Designing a helical minibinder against a DUF1858 protein

A surface that mixes oily side chains with positive charges poses an awkward chemical problem: a binder must cover the nonpolar parts without stranding a charge away from water. The site considered here, on a DUF1858 domain-containing protein from Porphyromonas, was of this kind, a mostly helical patch of methionine, phenylalanine and leucine mixed with lysine and arginine.

Target sequence: MDADKIPQEDLSTPTSDGLDLTDTITGETRLADLLRSYPWLRDKLQSINPAFKMLTTPFARLMIPKVSVAMMSERSGTDLEELITKLGQLIAEHERAK

Starting binder, 78 residues in two helices: NPSAEDRLRRLLRKRRLLERLARLMRRYRRAARRRAAAEGDEEEAEELMEEIDRLIDQMADVFFELGIIAAQEEEEAQ

Modelled complex:
């Protein structure tokens, strides 16, 4: 049964750079840092809250360096813990599909 | 109907937000041009960066409000 076996290469090698960011996302995490690590994430933010669709416009690029996860939560009305969880899920799912 | 009045109120708010965004963008572009021209004047450059920072915060507020309105319009079109 393949479900009982863990890939041996993962046991001895830390390959969790993206997963570490996912595990440490907080309200203080800057959106620009997430987008630098995961450029594809910009187009997925609206799946969390449609209000984030505005962040995909070229216009938003001047604002992104000033935006934190807490700011996204406060201004969109999305619960902070829910936002953090969904961000981490998007990142983990995308990294596994590579 | 309350629904029809709610839609009109939302349309008027959307127009006001777009007008505010346009004014903020003009201020931002002017401040950015002045900041670029202030090379060598550290005090003026700092003042302009603070103004740019405030304008970006204000534009972010308008952006999120417009995003909320866009989500409401999309849901009502279904």
């Amino acid at each position: 049964m393949d479900a009982d076996k863990i890939p041996q290469e993962d046991l001895s090698t830390p390959t969790s750079d993206g997963l570490d960011l996912t595990d440490t996302i907080t309200g203080e995490t800057r959106l620009a840092d997430l987008l630098r690590s995961y450029p594809w994430l910009r187009d997925k933010l609206q799946s969390i809250n449609p209000a984030f669709k505005m962040l995909t416009t070229p216009f938003a690029r001047l604002m992104i360096p000033k935006v934190s996860v807490a700011m996204m939560s406060e201004r969109s009305g999305t619960d902070l813990e829910e936002l953090i969880t969904k961000l981490g899920q998007l990142i983990a799912e995308h990294e596994r599909a590579k | 109907n309350p629904s029809a009045e709610d839609r009109l109120r939302r349309l008027l708010r959307k127009r006001r937000l777009l007008e505010r965004l346009a004014r903020l963008m003009r201020r931002y572009r002017r401040a950015a041009r002045r900041r670029a021209a202030a090379e060598g004047d550290e005090e003026e450059a700092e003042e302009l960066m603070e103004e740019i920072d405030r304008l970006i915060d204000q534009m972010a507020d308008v952006f999120f409000e417009l995003g909320i309105i866009a989500a409401q319009e999309e849901e009502e079109a279904q």

All structures and binding effects were computed, not measured. Every mutation refers to the binder, and each mutant was built from and compared with the best design so far, the incumbent.

1. D57E, F63A and L66D altered helix 2. Binder Phe63 had rested against target Met54, Phe59, Ala60 and Met63, while binder Asp57 and Leu66 grazed target Arg75 and Met54, respectively. Predicted affinity fell, and no reliable pose emerged. Removing the ring and placing a carboxylate beside methionine could each have contributed.

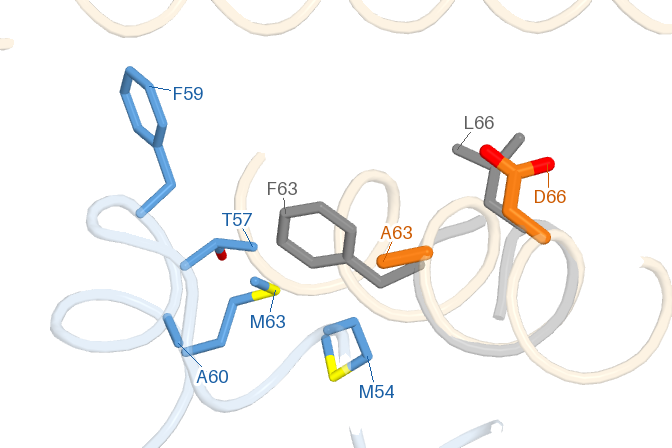
F63A and L66D near target Met54, Phe59 and Met63, with old side chains gray, new ones orange and target residues blue. The close-ups each come from a single predicted structure, whose polar contacts are dashed; the description keeps to bonds found in a majority of the models.

2. F63I and F64Y changed adjacent rings, the second of which had touched target Phe52, Met72 and Arg75. The mutant was inferior by the score, and its placement was uncertain. Isoleucine has less reach than phenylalanine and tyrosine adds a hydroxyl, so either might have spoiled a close fit.

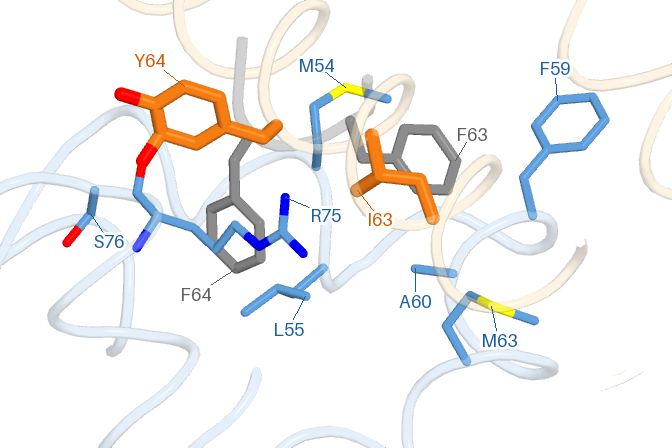
F63I and F64Y with target Met54, Phe59, Met63 and Arg75.

3. D57Y, D61Q and I68K replaced residues near target Arg75. Binder Asp61 had formed a salt bridge with it, and binder Ile68 had brushed both it and target Ala51. Computed binding was about the same. The new tyrosine reached target Met71, the glutamine stayed against target Arg75, and the lysine remained peripheral. Added packing may have offset the lost charge pair.

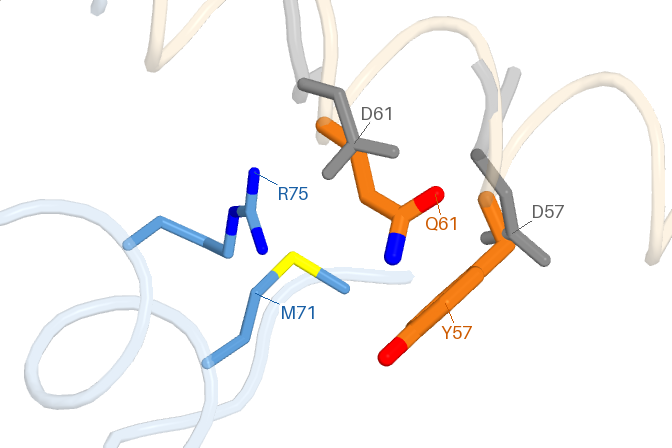
D57Y and D61Q beside target Met71 and Arg75.

4. I56F, A60Y and I68Q came together. Binder Ile56 had lain against target Leu62, Met63 and Lys66, and binder Ala60 had only skimmed target Met63 and Arg75. The set was predicted to weaken binding and gave no dependable pose. The new rings may have crowded the interface.

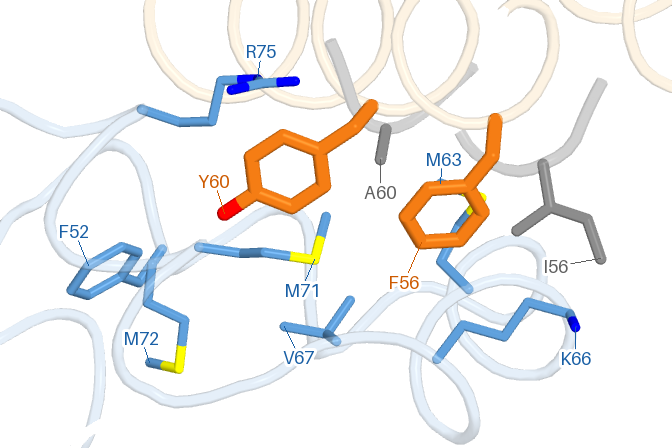
A60Y and I56F among target Met63, Lys66, Met71 and Arg75.

5. I56L and F64D exchanged the isoleucine by target Leu62 for its isomer, and the ring by target Phe52 and Met72 for an acid. The predicted loss was large, with no trustworthy pose. Stripping water from aspartate in a largely nonpolar pocket seemed the likelier cause, although neither mutation was tested alone.

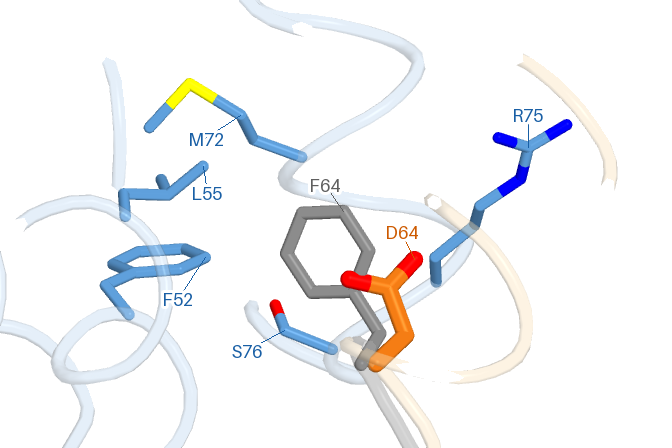
F64D, laid onto the earlier design's pose, near target Phe52, Met72 and Arg75.

6. L66T replaced a leucine that made only glancing contact with target Met54. Computed binding went down, and the pose became uncertain. So light a contact hardly explained this; threonine, more polar and less inclined to form a helix, may have unsettled the binder locally.

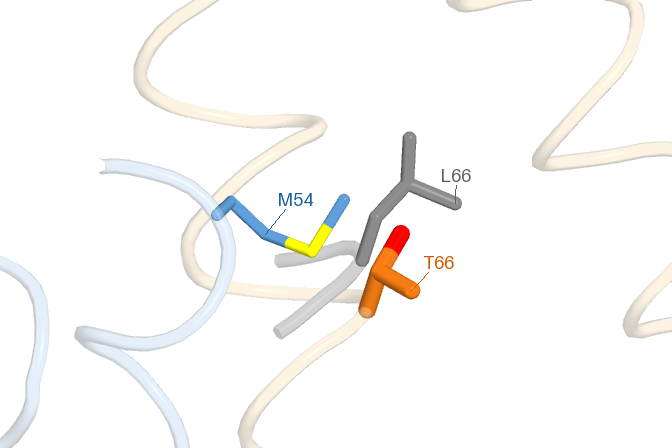
L66T next to target Met54.

7. A60V enlarged the alanine lying just within reach of target Met63 and Arg75. Predicted affinity rose. The valine packed against target Met63, as did neighbouring binder Met59, suggesting that a little extra hydrocarbon had filled a gap. This mutant became the incumbent.

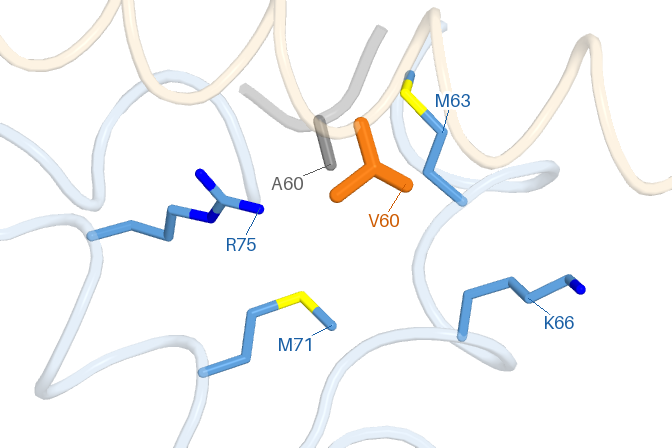
A60V with target Met63, Lys66, Met71 and Arg75.

8. R29M and D53S each removed a charge. Binder Arg29, in helix 1, had no lasting target contact, whereas binder Asp53 had an ion pair with target Lys66. The score was essentially unchanged, and the incumbent stayed. The serine hydrogen-bonded to the same lysine, apparently an adequate substitute.

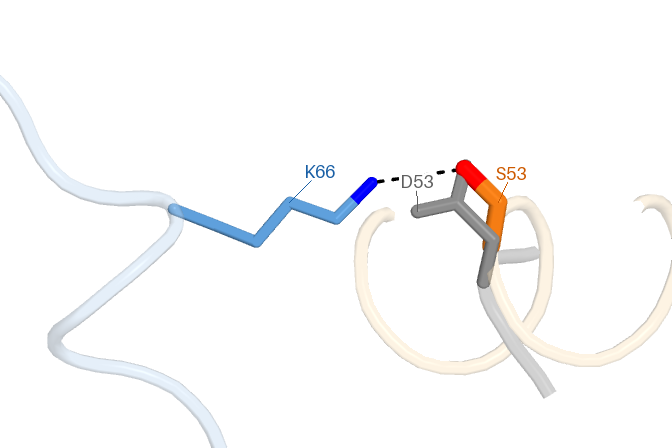
D53S beside target Lys66.

9. R29M alone changed only that arginine away from the interface. Predicted affinity held level, and the methionine also made no steady contact. This implied that D53S had been roughly neutral in the previous mutant.

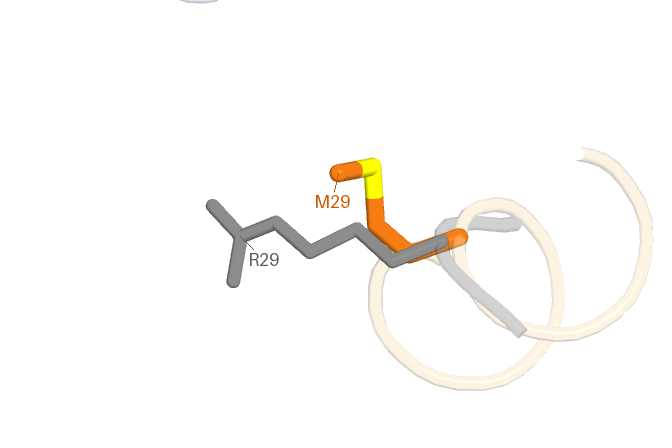
R29M, with no target residue close enough to draw.

10. E47A trimmed a helix 2 glutamate that had no regular partner on the target. There was no clear predicted gain or loss. The alanine stayed clear of the target too, and a new contact between binder Phe64 and target Met54 brought no evident benefit.

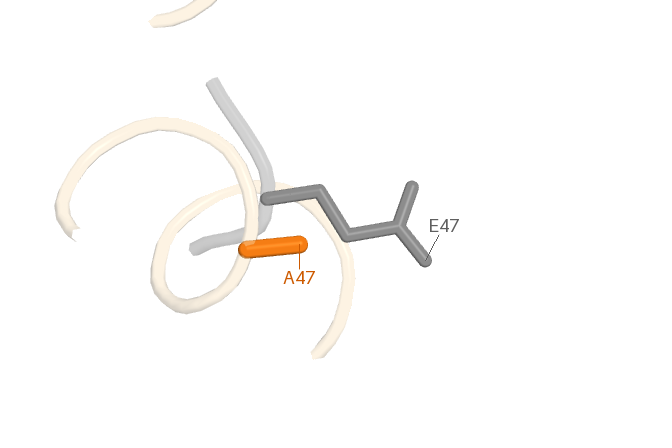
E47A, with no target residue near enough to show.

11. D57L and F64V introduced aliphatic side chains. In the incumbent, binder Asp57 formed a salt bridge with target Lys66, and binder Phe64 nestled among target Phe52, Val67, Met71, Met72 and Arg75. Computed binding dropped sharply, leaving no credible pose. Valine was probably too small for the pocket, but the lost salt bridge may have shared the blame.

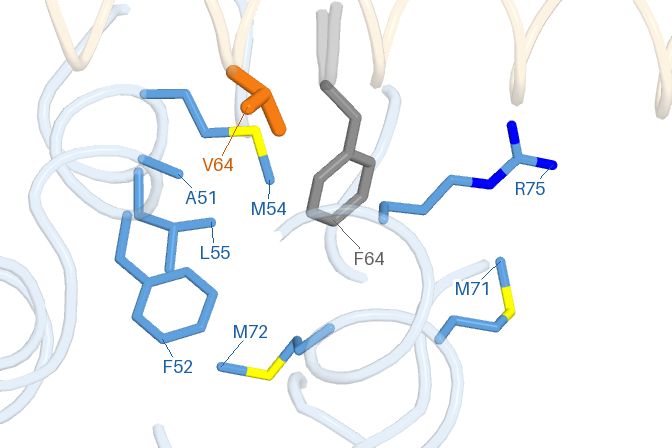
F64V among target Phe52, Met71, Met72 and Arg75.

12. L66R and I68F enlarged residues on the rim, one lightly touching target Met54 and the other target Ala51 and Arg75. The mutant was far inferior by the score and could not be placed reliably. A charge beside methionine or a bulky ring at the edge could have been responsible.

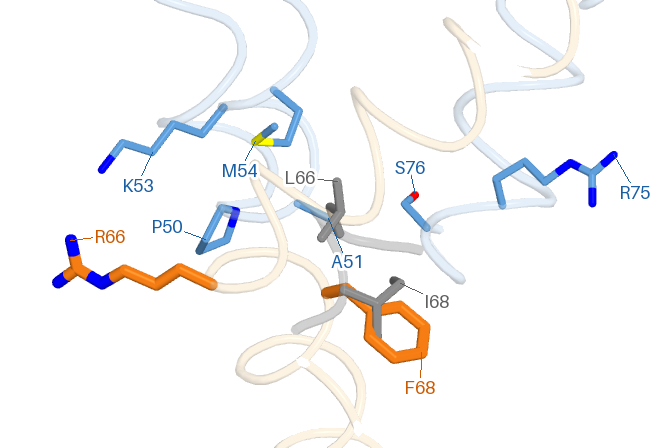
L66R and I68F, laid onto the earlier design's pose, near target Ala51, Met54 and Arg75.

13. F63Q, G67I and I68N changed the ring beside target Met54 and Met63, a glycine just meeting target Ala51 and Met54, and the adjacent rim isoleucine. Predicted affinity fell steeply, and no convincing pose remained. Glutamine probably covered the nonpolar patch poorly, and isoleucine may have needed more room than the glycine left.

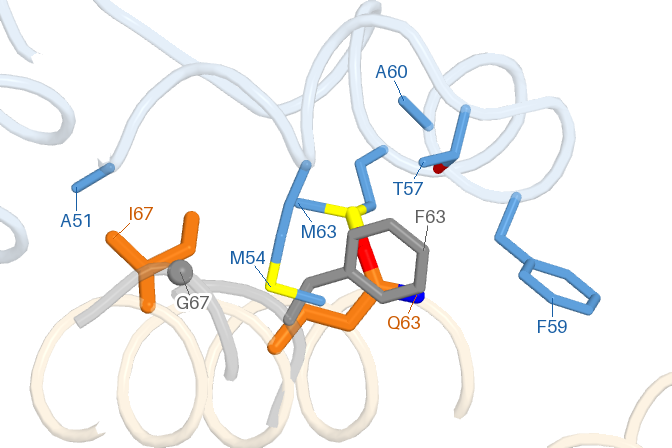
F63Q and G67I with target Ala51, Met54, Phe59 and Met63.

14. F63K and A71V replaced that same ring and an alanine seated on target Pro50 and Ala51. Computed binding went down. The valine kept the alanine's partners, but the lysine held only target Phe59 and Met63, and nearby binder Met59 and Phe64 shifted their contacts. A flexible, charged chain was probably a poor substitute for a broad aromatic face.

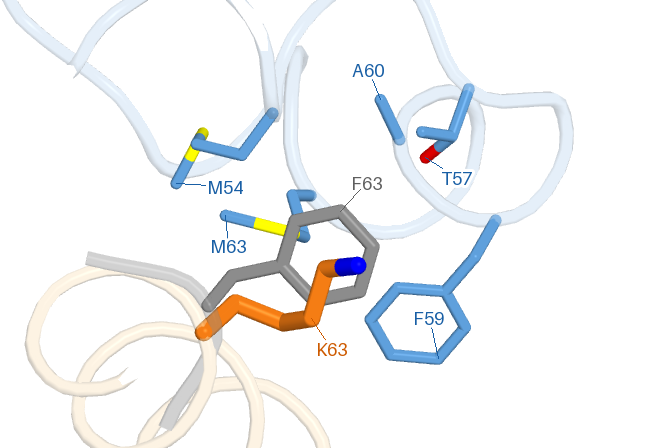
F63K near target Met54, Phe59, Ala60 and Met63.

15. L66E put an acid in place of the leucine bordering target Met54. This single mutation produced a large predicted loss. The glutamate made no sustained target contact. Every polar or charged replacement here had appeared in an inferior mutant, suggesting that the leucine's nonpolar character mattered more than its slight contact implied.

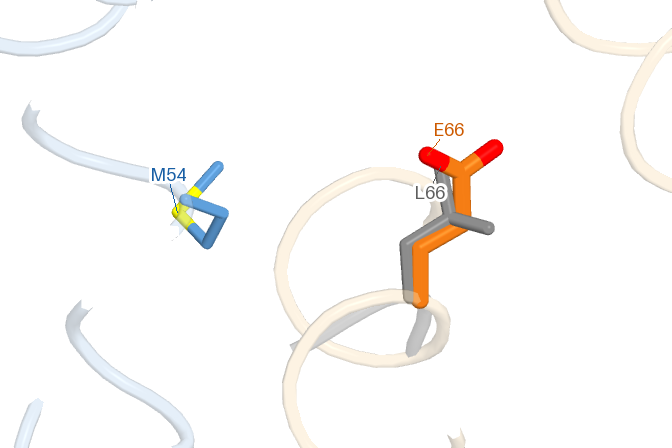
L66E beside target Met54.

16. Y28R, G67A and E75A spanned both helices. Binder Tyr28 had leaned on target Leu62, binder Gly67 had grazed target Ala51 and Met54, and binder Glu75 had no steady contact. The mutant was superior by the score, and all three mutations were carried forward. The arginine still lay against target Leu62, and binder Ala67 now packed on target Ala51 and Met54, although binder Met25 lost target Leu62 and binder Phe64 lost target Phe52. The methyl group at binder position 67 plausibly filled space and steadied the helix, but its share was not isolated.

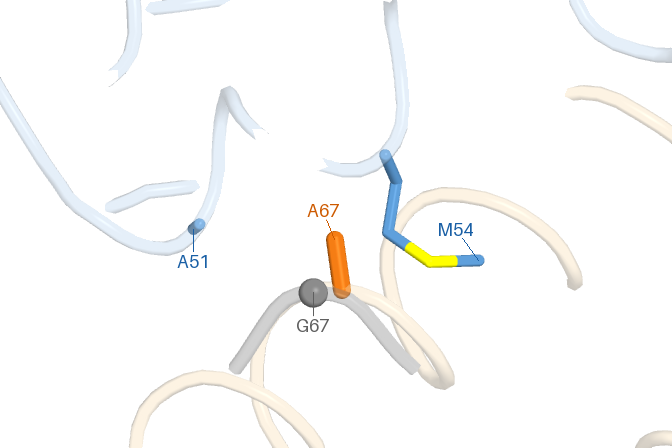
G67A against target Ala51 and Met54.

17. L21F and D53S replaced a helix 1 leucine touching target Phe59 and the aspartate paired with target Lys66. Together they were predicted to strengthen binding, giving a new incumbent. Binder Phe21 settled on target Met63, and the serine hydrogen-bonded to the lysine. Since D53S had seemed neutral earlier, the ring was the likelier source, consistent with the favorable way aromatics pack against methionine.

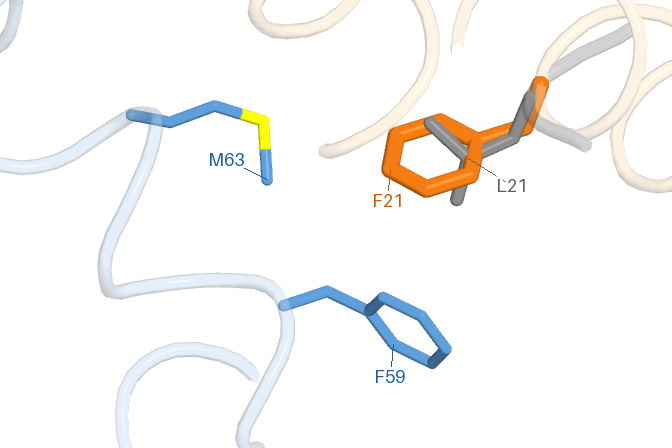
L21F with target Phe59 and Met63.

18. D6F, E65Q and I68V changed two acids lacking steady target contacts and the isoleucine skirting target Ala51, Arg75 and Ser76. Computed binding went up, and all three were kept. The valine remained marginal and the other two stayed off the target, while binder Asp57 gained packing against target Lys66. These contacts did not clearly explain the gain.

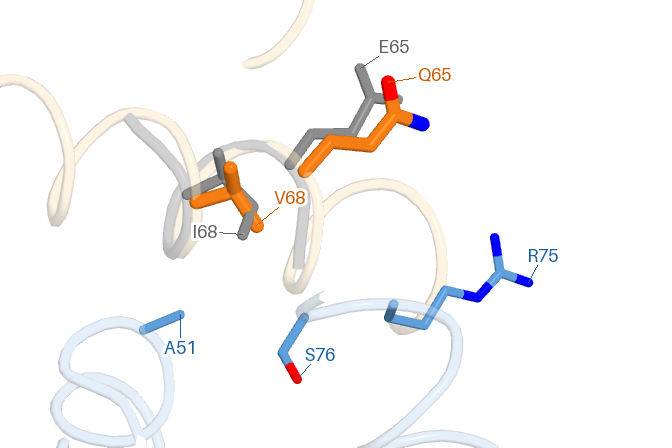
I68V and E65Q near target Ala51, Arg75 and Ser76.

19. R29M was applied to the new incumbent, where binder Arg29 still had no steady target contact. Predicted affinity fell sharply. The methionine made no lasting contact either, but the interface shifted: binder Phe21, Arg28 and Phe63 lost target Met63, Leu62 and Ala60, respectively, while binder Glu19 and Arg26 met target Phe59 and Leu62. Because the same mutation had been neutral before, its effect seemed indirect and dependent on the surrounding sequence.

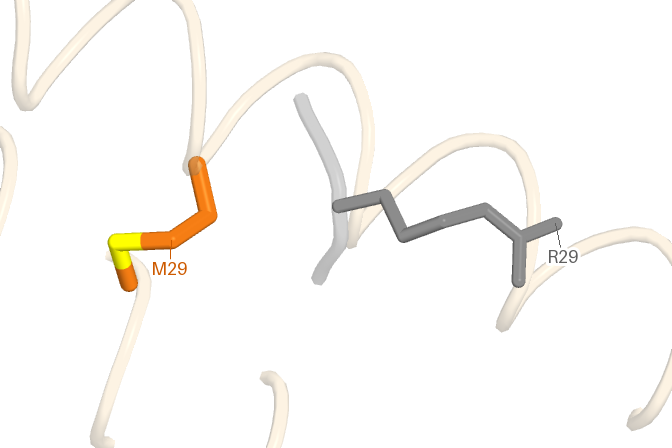
R29M, with the old binder laid onto the new pose and no target residue close enough to draw.

The best design overall was mutant 18, carrying D6F, L21F, Y28R, D53S, A60V, E65Q, G67A, I68V and E75A. It was far superior to the start by the score, and its interface was predicted with confidence.

Final sequence: NPSAEFRLRRLLRKRRLLERFARLMRRRRRAARRRAAAEGDEEEAEELMEEISRLIDQMVDVFFQLAVIAAQEEAEAQ

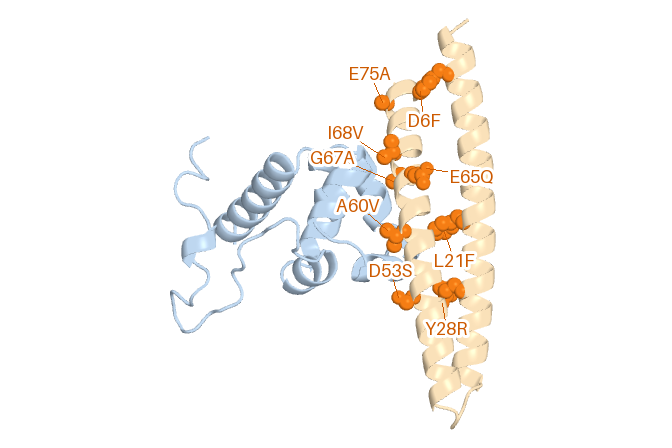
The final complex, with the target pale blue, the binder pale orange and side chains that differ from the start as orange spheres.

The predictions favored a nonpolar core on helix 2, with binder Phe63 covering target Met54, Leu55, Ala60 and Met63, and binder Phe64 meeting target Val67, Met71, Met72 and Arg75. Binder Phe21, Ile56, Met59 and Val60 gathered around target Met63, while binder Met25 and Arg28 covered target Leu62. Small side chains suited the close approaches: valine at binder position 60, and alanine at 67 and 71, by target Ala51.

Around this core, the favored design gave each positive charge a polar partner. Binder Ser53 and Asp57 met target Lys66, binder Asp61 met target Arg75, and binder Glu74 met target Lys53, although not every partner needed to be charged.

The predictions argued against replacing either central phenylalanine, putting polar or charged groups at binder position 66, or, in the final sequence, exchanging binder Arg29 for methionine. More tentatively, since these changes came only in combination, they disfavored bulky residues at binder positions 56, 60, 67 and 68.